# Fitting a nanobody to an anti-sigma regulatory factor

The target is an anti-sigma regulatory factor (Ser/Thr protein kinase) from Rugosimonospora: MASGSANWQEPPFVTMQRLTATDLDRVRQLITRITGLAGLEPDRVARLTLAVNEIATNAIQHGGGEAGVTIQIEADQVVIEVNDTGPGIPTDIAVDLPEPEATHGRGLWLANQLCDEVQLRSGATGTLVRLVMALA

The starting binder is a 120-residue nanobody: QVQLQESGGGLVQPGGSLRLSCTASESSSNFFLDGWYRQISGKERELVARINVVGGKTDYSDSVKGRFTITRDNTKNTVYLQMNSLKRGDTAVYYCNAYYVRDLELIEIWGQGTQVTVSS

A model of the two together, with the target as the first chain:
Amino acid sequence: MASGSANWQEPPFVTMQRLTATDLDRVRQLITRITGLAGLEPDRVARLTLAVNEIATNAIQHGGGEAGVTIQIEADQVVIEVNDTGPGIPTDIAVDLPEPEATHGRGLWLANQLCDEVQLRSGATGTLVRLVMALA
Amino acid sequence: QVQLQESGGGLVQPGGSLRLSCTASESSSNFFLDGWYRQISGKERELVARINVVGGKTDYSDSVKGRFTITRDNTKNTVYLQMNSLKRGDTAVYYCNAYYVRDLELIEIWGQGTQVTVSS
Repeated sequence: MASGSANWQEPPFVTMQRLTATDLDRVRQLITRITGLAGLEPDRVARLTLAVNEIATNAIQHGGGEAGVTIQIEADQVVIEVNDTGPGIPTDIAVDLPEPEATHGRGLWLANQLCDEVQLRSGATGTLVRLVMALA
Repeated sequence: QVQLQESGGGLVQPGGSLRLSCTASESSSNFFLDGWYRQISGKERELVARINVVGGKTDYSDSVKGRFTITRDNTKNTVYLQMNSLKRGDTAVYYCNAYYVRDLELIEIWGQGTQVTVSS
């Protein structure tokens, strides 16, 4: 068993829950500051922040008005996860190239252009988008 | 409320060594330790050393590279600054700095400081 405490032995992370559209400005500011403190270069901070904003906006719009955001700082990367509890987004459509008529795909396409890696997981309990930026 | 407690300062001769400690009074998963800063009398507070909370990546000011080492002991919620080959110019109050998140705001906190005096 790992040491078990939710303290300094685990990767630090911030969990923000029940976010609405009115929270997004503050969420962007927090992500910018935390990821910068973690050592992500300014242009990559800006790219990640924009991607998170687009993904979180989509999550709020399609997930019942609320979304969650988690920030994790790992040894070689920053990981941000955005989730909602809505019915989910069809994952078989493609993260790489959104269809013109797929309303959720534009944010995912943009995130793929801005971030080192984007992963999508969708199911009955909601949708999770995982955004990764390497710490060079 | 979270507080930082620095210790380990004191009077030392040039060439000597000291080890500073910074311990958080309460643990929290939303807590991000930045590192050590110092304030030389009459000057602005300046960075000494930073450590990434997860990866152990470090950043040192040019004036201390090769002489100071920052480390972290997660089992004690403590960050250390090992200071070797101390010079008179290292005399300062040394501060530990951290951040935590509350209500979607990043809050900066500082320790009370610990005096390091290098004098013969």

The target site comprises helix residues D23, R26, L30, R33, I34, L37 and A38, strand residues F13, V14, M16 and I73, and loop residues L19, E74 and A75.

All structures and binding changes here are computed, not measured in a laboratory. Numbering is sequential along each chain, with no antibody scheme, and residues belong to the binder unless marked as the target's. Each candidate is made from and compared with the incumbent, the best design so far.

## 1. F32Y+R50L+L104I

The starting design has no reliable pose, so the partners of F32 (CDR1), R50 (CDR2) and L104 (CDR3) are unknown. How does predicted affinity change with F32Y+R50L+L104I?

It falls. The pose remains uncertain, and no single replacement can be blamed.

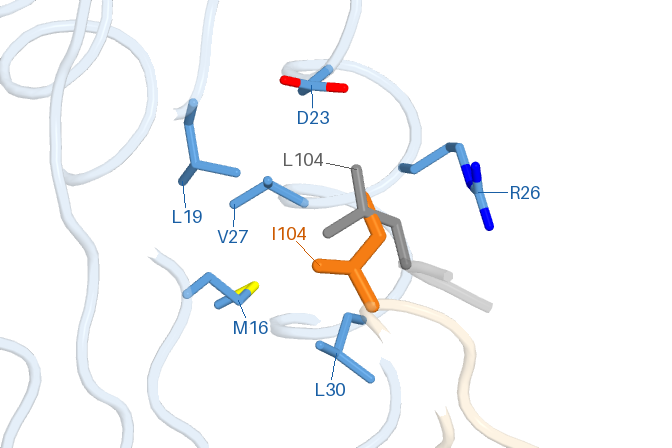
L104I is shown with target M16, L19, D23, R26, V27 and L30, with the old side chain gray, the new one orange and target residues blue. In every panel, a dashed line is a polar contact in that particular model; the text goes by what most predictions agree on, which may be fewer bonds.

## 2. E105D

E105, in CDR3, also has no assignable partner. Is the E105D variant's predicted binding stronger or weaker?

Weaker. The shorter acid leaves the pose unsettled, so contacts offer no explanation.

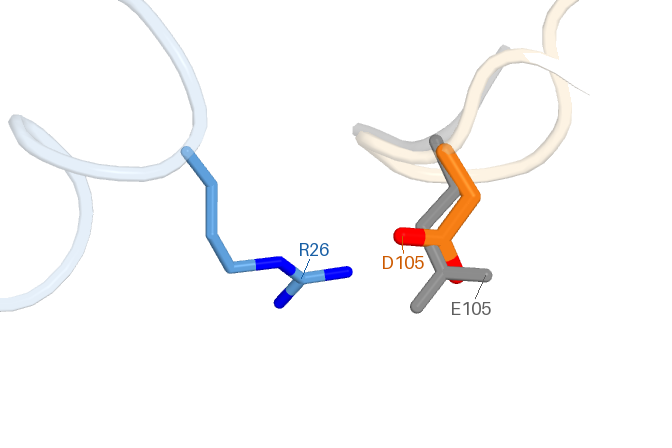
E105D is shown with target R26.

## 3. V54P

V54 lies in CDR2, its contacts likewise unknown. Does V54P strengthen or weaken the modelled complex?

It strengthens it, and this candidate becomes the incumbent. A credible pose appears, with P54 grazing target A75. So slight a contact suggests that proline helps by restricting the loop's shape.

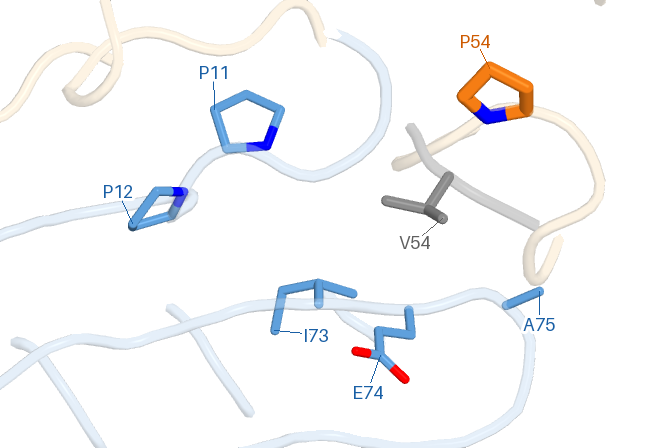
V54P is shown with target P11, P12, I73, E74 and A75.

## 4. D34M+Y99F+E105D

D34 in CDR1 has no consistent target contact. In CDR3, Y99 rests on target L37, and E105 skims target R26 and L30. With D34M+Y99F+E105D as the only difference, would predicted binding remain the same?

No, it would increase greatly, and all three replacements are carried forward. D105 forms a salt bridge with target R26, F99 stays on target L37, and M34 still lacks a steady partner. The pose shifts: F32 settles against target L37 and A38, and N30 moves its hydrogen bond from the backbone of target T15 to that of target F13. The bridge and added nonpolar packing plausibly help, but the credit cannot be divided.

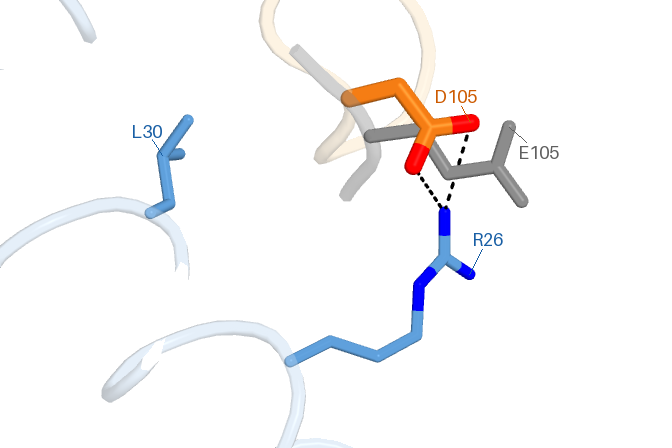
E105D is shown with target R26 and L30.

## 5. K57R

K57 in CDR2 just reaches target A75. Could you say whether K57R tends to improve or spoil predicted binding?

It seems to do neither, and the incumbent stays. R57 hydrogen-bonds to the backbone of target A136, perhaps gaining little over a bond to water.

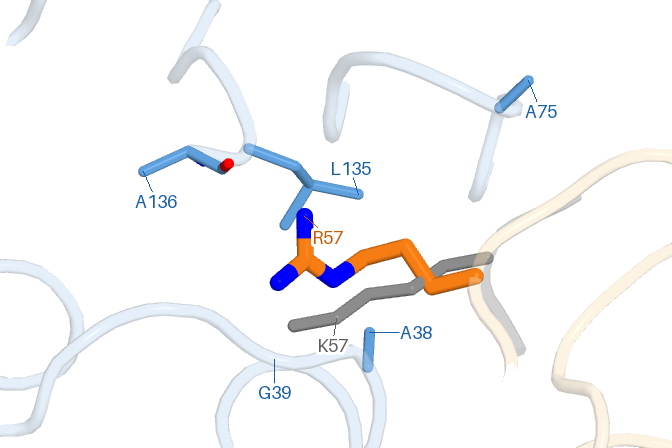
K57R is shown with target A38, G39, A75, L135 and A136.

## 6. L104G

L104 nestles among target M16, L19, D23 and R26. Does L104G affect predicted binding?

It seems to: binding weakens sharply. G104 only brushes target R26 and L30, and both the D105 salt bridge and the N30 bond to target F13 disappear. Removing the side chain probably empties a pocket and loosens CDR3.

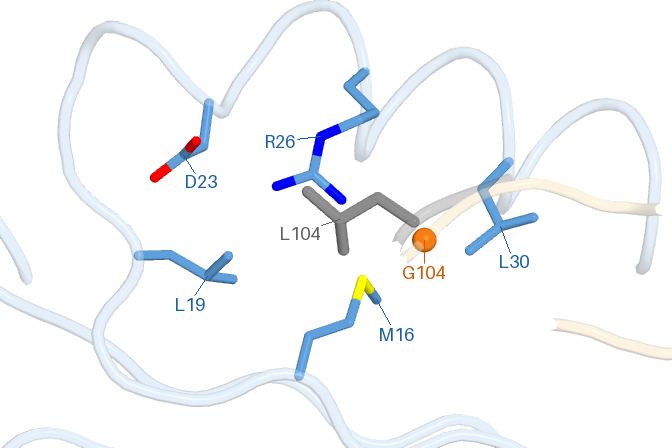
L104G is shown with target M16, L19, D23, R26 and L30.

## 7. L104I

L104I puts an isomer in place of the leucine lying against target M16, L19, D23 and R26. What happens to predicted affinity?

It falls steeply. I104 keeps target M16 and R26 but not the others, and the D103 backbone loses its hydrogen bond to target R26. The isomers are similarly hydrophobic, so shape is the likely cause: isoleucine branches nearer the backbone.

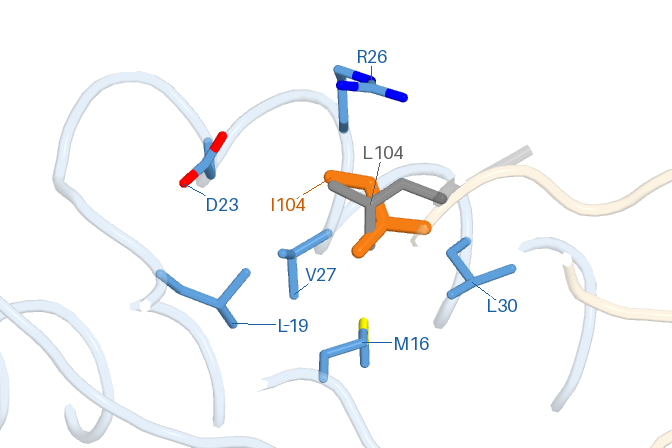
L104I is shown with target M16, L19, D23, R26, V27 and L30.

## 8. L33K

L33 in CDR1 leans on target L37. Which word fits the L33K variant's predicted binding: stronger or weaker?

Weaker, by a wide margin. K33 still meets target L37 and hydrogen-bonds to its backbone. P54 gains packing with target F13 and I73, while V53 leaves target I73 and N30 loses its bond to target F13. Placing a charge beside a nonpolar patch may cost more than the new bond repays.

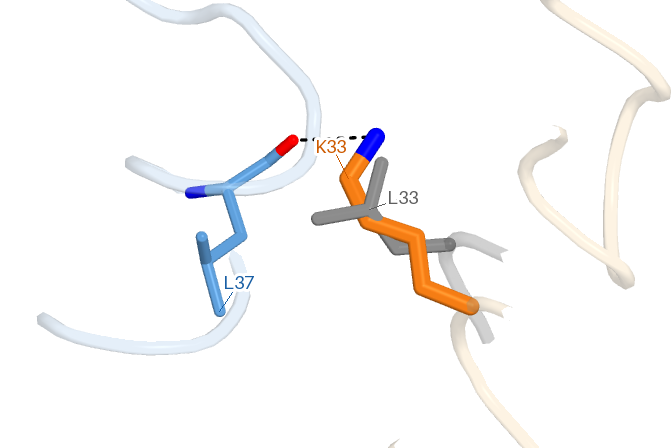
L33K is shown with target L37.

## 9. L104V

L104V shortens the side chain that contacts target M16, L19, D23 and R26. Does it strengthen or weaken the modelled complex?

It weakens it severely, leaving no dependable pose. Valine, branched like isoleucine and smaller, probably cannot match leucine's reach.

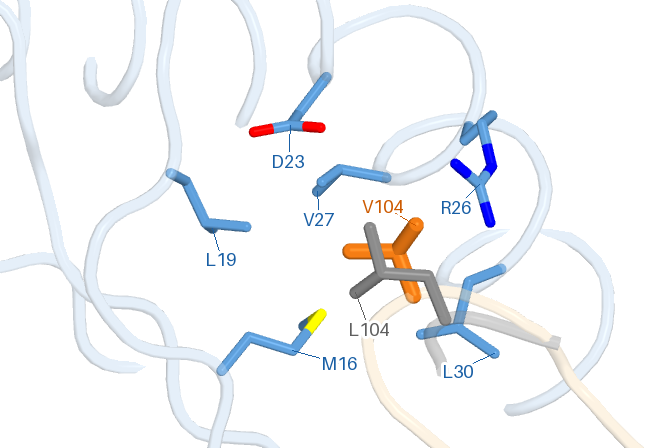
L104V is shown with target M16, L19, D23, R26, V27 and L30.

## 10. G55F

G55 in CDR2 makes faint contact with target A75. If G55F were the only difference, would predicted binding remain the same?

No, it would decrease. F55 lies against target E74 and A75, and P54 gains target F13, but the N30 bond to target F13 and V53's packing with target I73 are lost. The ring may make room for itself at its neighbours' expense.

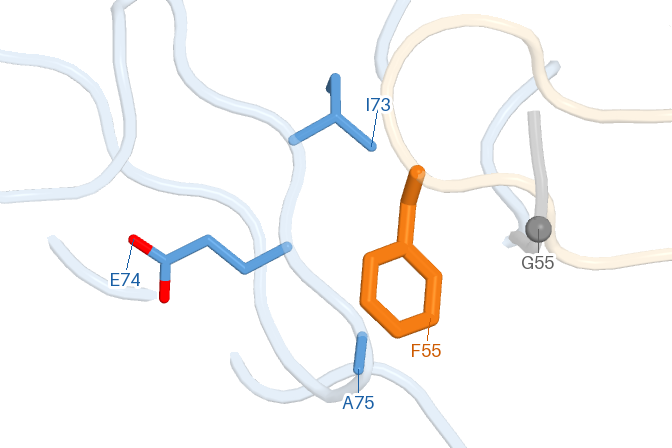
G55F is shown with target I73, E74 and A75, with the old binder laid onto the new pose.

## 11. N52I

N52 in CDR2 hydrogen-bonds to the backbone of target A38. Would you expect N52I to improve or spoil predicted binding?

It tends to improve it, and this candidate becomes the incumbent. I52 trades the hydrogen bond for packing against target A38. P54 now meets target F13 and I73, while F32 and V53 give up target I73. A nonpolar side chain seems to suit this hydrophobic stretch of helix better than an amide.

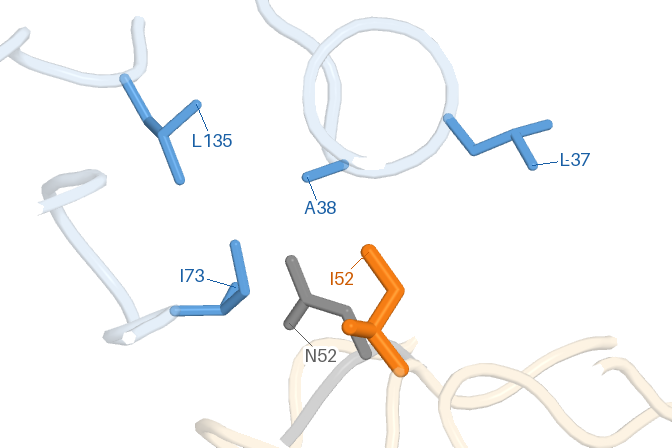
N52I is shown with target L37, A38, I73 and L135.

## 12. D105E

D105 forms a salt bridge with target R26. Does D105E affect predicted binding?

It doesn't appear to, so D105 stays. E105 makes the same bridge, suggesting that either acid serves in this pose. This also cautions against crediting E105D alone for candidate 4.

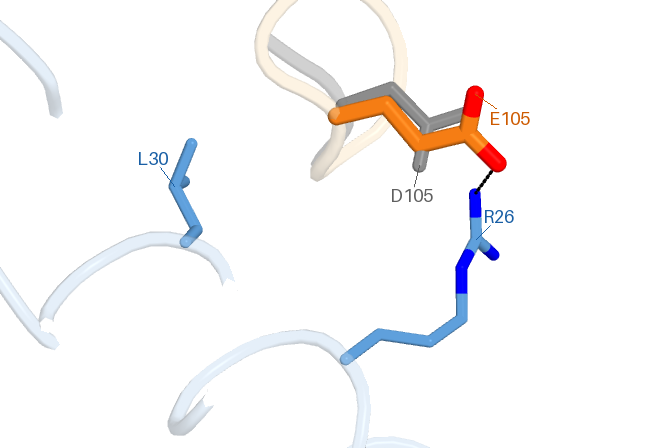
D105E is shown with target R26 and L30.

## 13. P54M

P54 sits against target F13 and I73. How does predicted affinity respond to P54M?

It falls. M54 contacts target P11 instead. Flexible methionine probably supplies neither proline's compact fit nor its restraint on the loop.

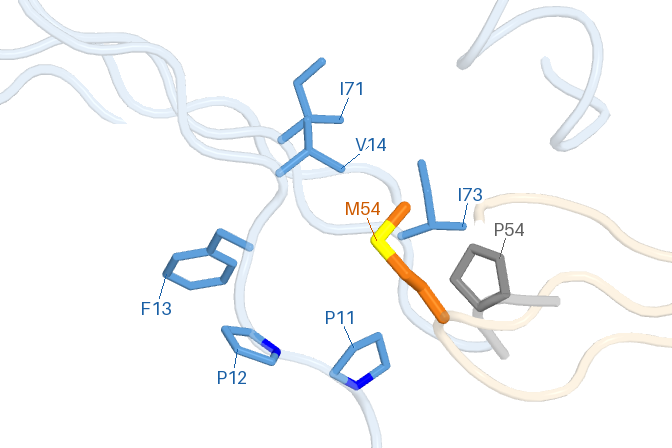
P54M is shown with target P11, P12, F13, V14, I71 and I73.

## 14. N30R

In the current incumbent, N30 of CDR1 only grazes target F13. Is predicted binding stronger or weaker with N30R?

Neither; it is about equal, and N30 stays. R30 lies along target F13 and hydrogen-bonds to its backbone, but the D103 backbone loses its bond to target R26. Gain and loss may cancel.

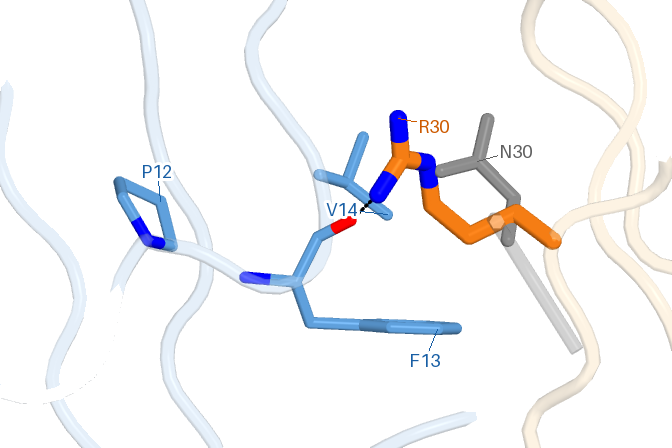
N30R is shown with target P12, F13 and V14.

## 15. G55K

G55 now lightly contacts target I73, E74 and A75. Does G55K strengthen or weaken the modelled complex?

It weakens it greatly. K55 rests against target E74 without a salt bridge, and P54 loses target I73. Together with G55F, this suggests that the loop needs glycine's small size or backbone freedom.

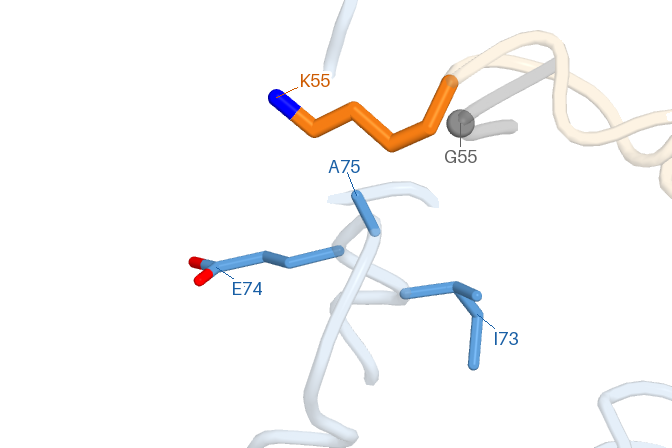
G55K is shown with target I73, E74 and A75.

## 16. F32W+D103Q+L104Y

F32 contacts target F13, I34, L37 and A38. The D103 backbone bonds to target R26, and L104 sits among target M16, L19, D23 and R26. Would predicted binding remain the same with F32W+D103Q+L104Y?

No, it would decrease greatly. W32 exchanges target F13 and A38 for target I73, and Q103 keeps the backbone bond. Y104 loses target D23 but hydrogen-bonds to the backbone of target Q17. Nearby, L106 gains target L30 and V101 loses target F13. The larger rings may disturb a close fit, though no replacement is isolated.

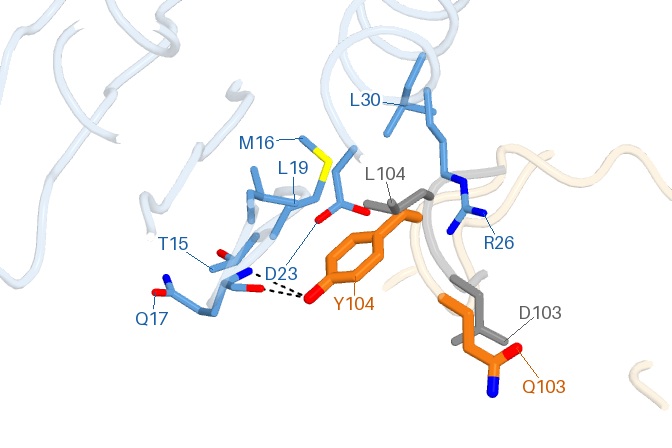
L104Y and D103Q are shown with target T15, M16, Q17, L19, D23, R26 and L30.

## 17. F32Y+P54Q+F99Y

F32 lies against target F13, I34, L37 and A38, P54 against target F13 and I73, and F99 against target L37. Could you say whether F32Y+P54Q+F99Y tends to improve or spoil predicted binding?

It tends to spoil it. Y32 keeps most of its packing and hydrogen-bonds to the backbones of target I34 and A38. Q54 contacts target E10, F13 and Q72 and bonds to the backbones of target P11 and I73, while Y99 stays on target L37. R50 and K57 gain bonds to the backbones of target L37 and A38, respectively, and I52 reaches target I73.

These contacts do not explain the decline. Stripping water from polar groups or losing proline's rigidity might, but the effects cannot be separated.

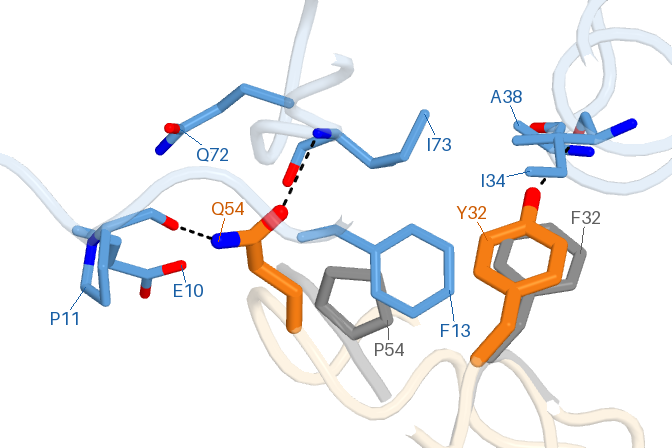
F32Y and P54Q are shown with target E10, P11, F13, I34, A38, Q72 and I73.

## The resulting design

Candidate 11 is the best overall. It carries D34M+N52I+V54P+Y99F+E105D, has a confidently modelled interface, and is predicted to bind far better than the start.

Its sequence is: QVQLQESGGGLVQPGGSLRLSCTASESSSNFFLMGWYRQISGKERELVARIIVPGGKTDYSDSVKGRFTITRDNTKNTVYLQMNSLKRGDTAVYYCNAFYVRDLDLIEIWGQGTQVTVSS

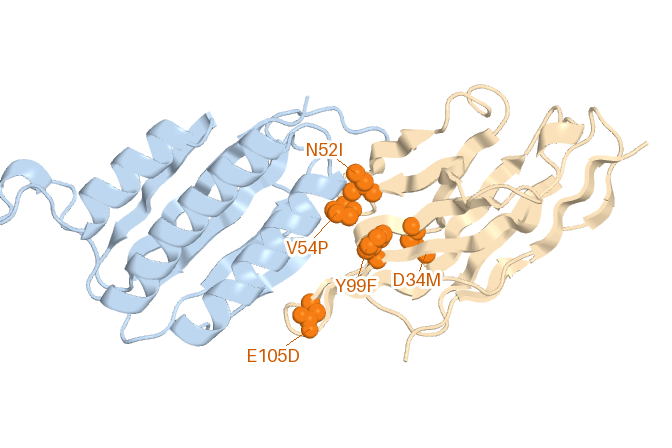
The whole final complex is shown with the target pale blue, the binder pale orange and side chains that differ from the start as orange spheres.

## What this target wants

The predictions favor a mostly nonpolar, closely fitted surface. F32, I52 and F99 cover the helical patch formed by target I34, L37 and A38. P54 meets target F13 and I73, V101 spans target F13, V14 and L30, and L106 lies against target R33 and I34. At position 104, among target M16, L19, D23 and R26, leucine is strongly preferred to glycine, valine and even isoleucine.

The favored polar contacts involve the target's arginines. An acid of either length at position 105 pairs with target R26, and the backbones of D103 and L106 hydrogen-bond to target R26 and R33, respectively.

The predictions argue against lysine at position 33, large side chains in place of G55, and giving up P54 or L104. Larger or more polar rings at position 32 appear only in losing combinations, so the evidence against them is weaker. Extra hydrogen bonds to the target's backbone repeatedly bring no gain in predicted affinity, so preserving the nonpolar fit looks the better priority.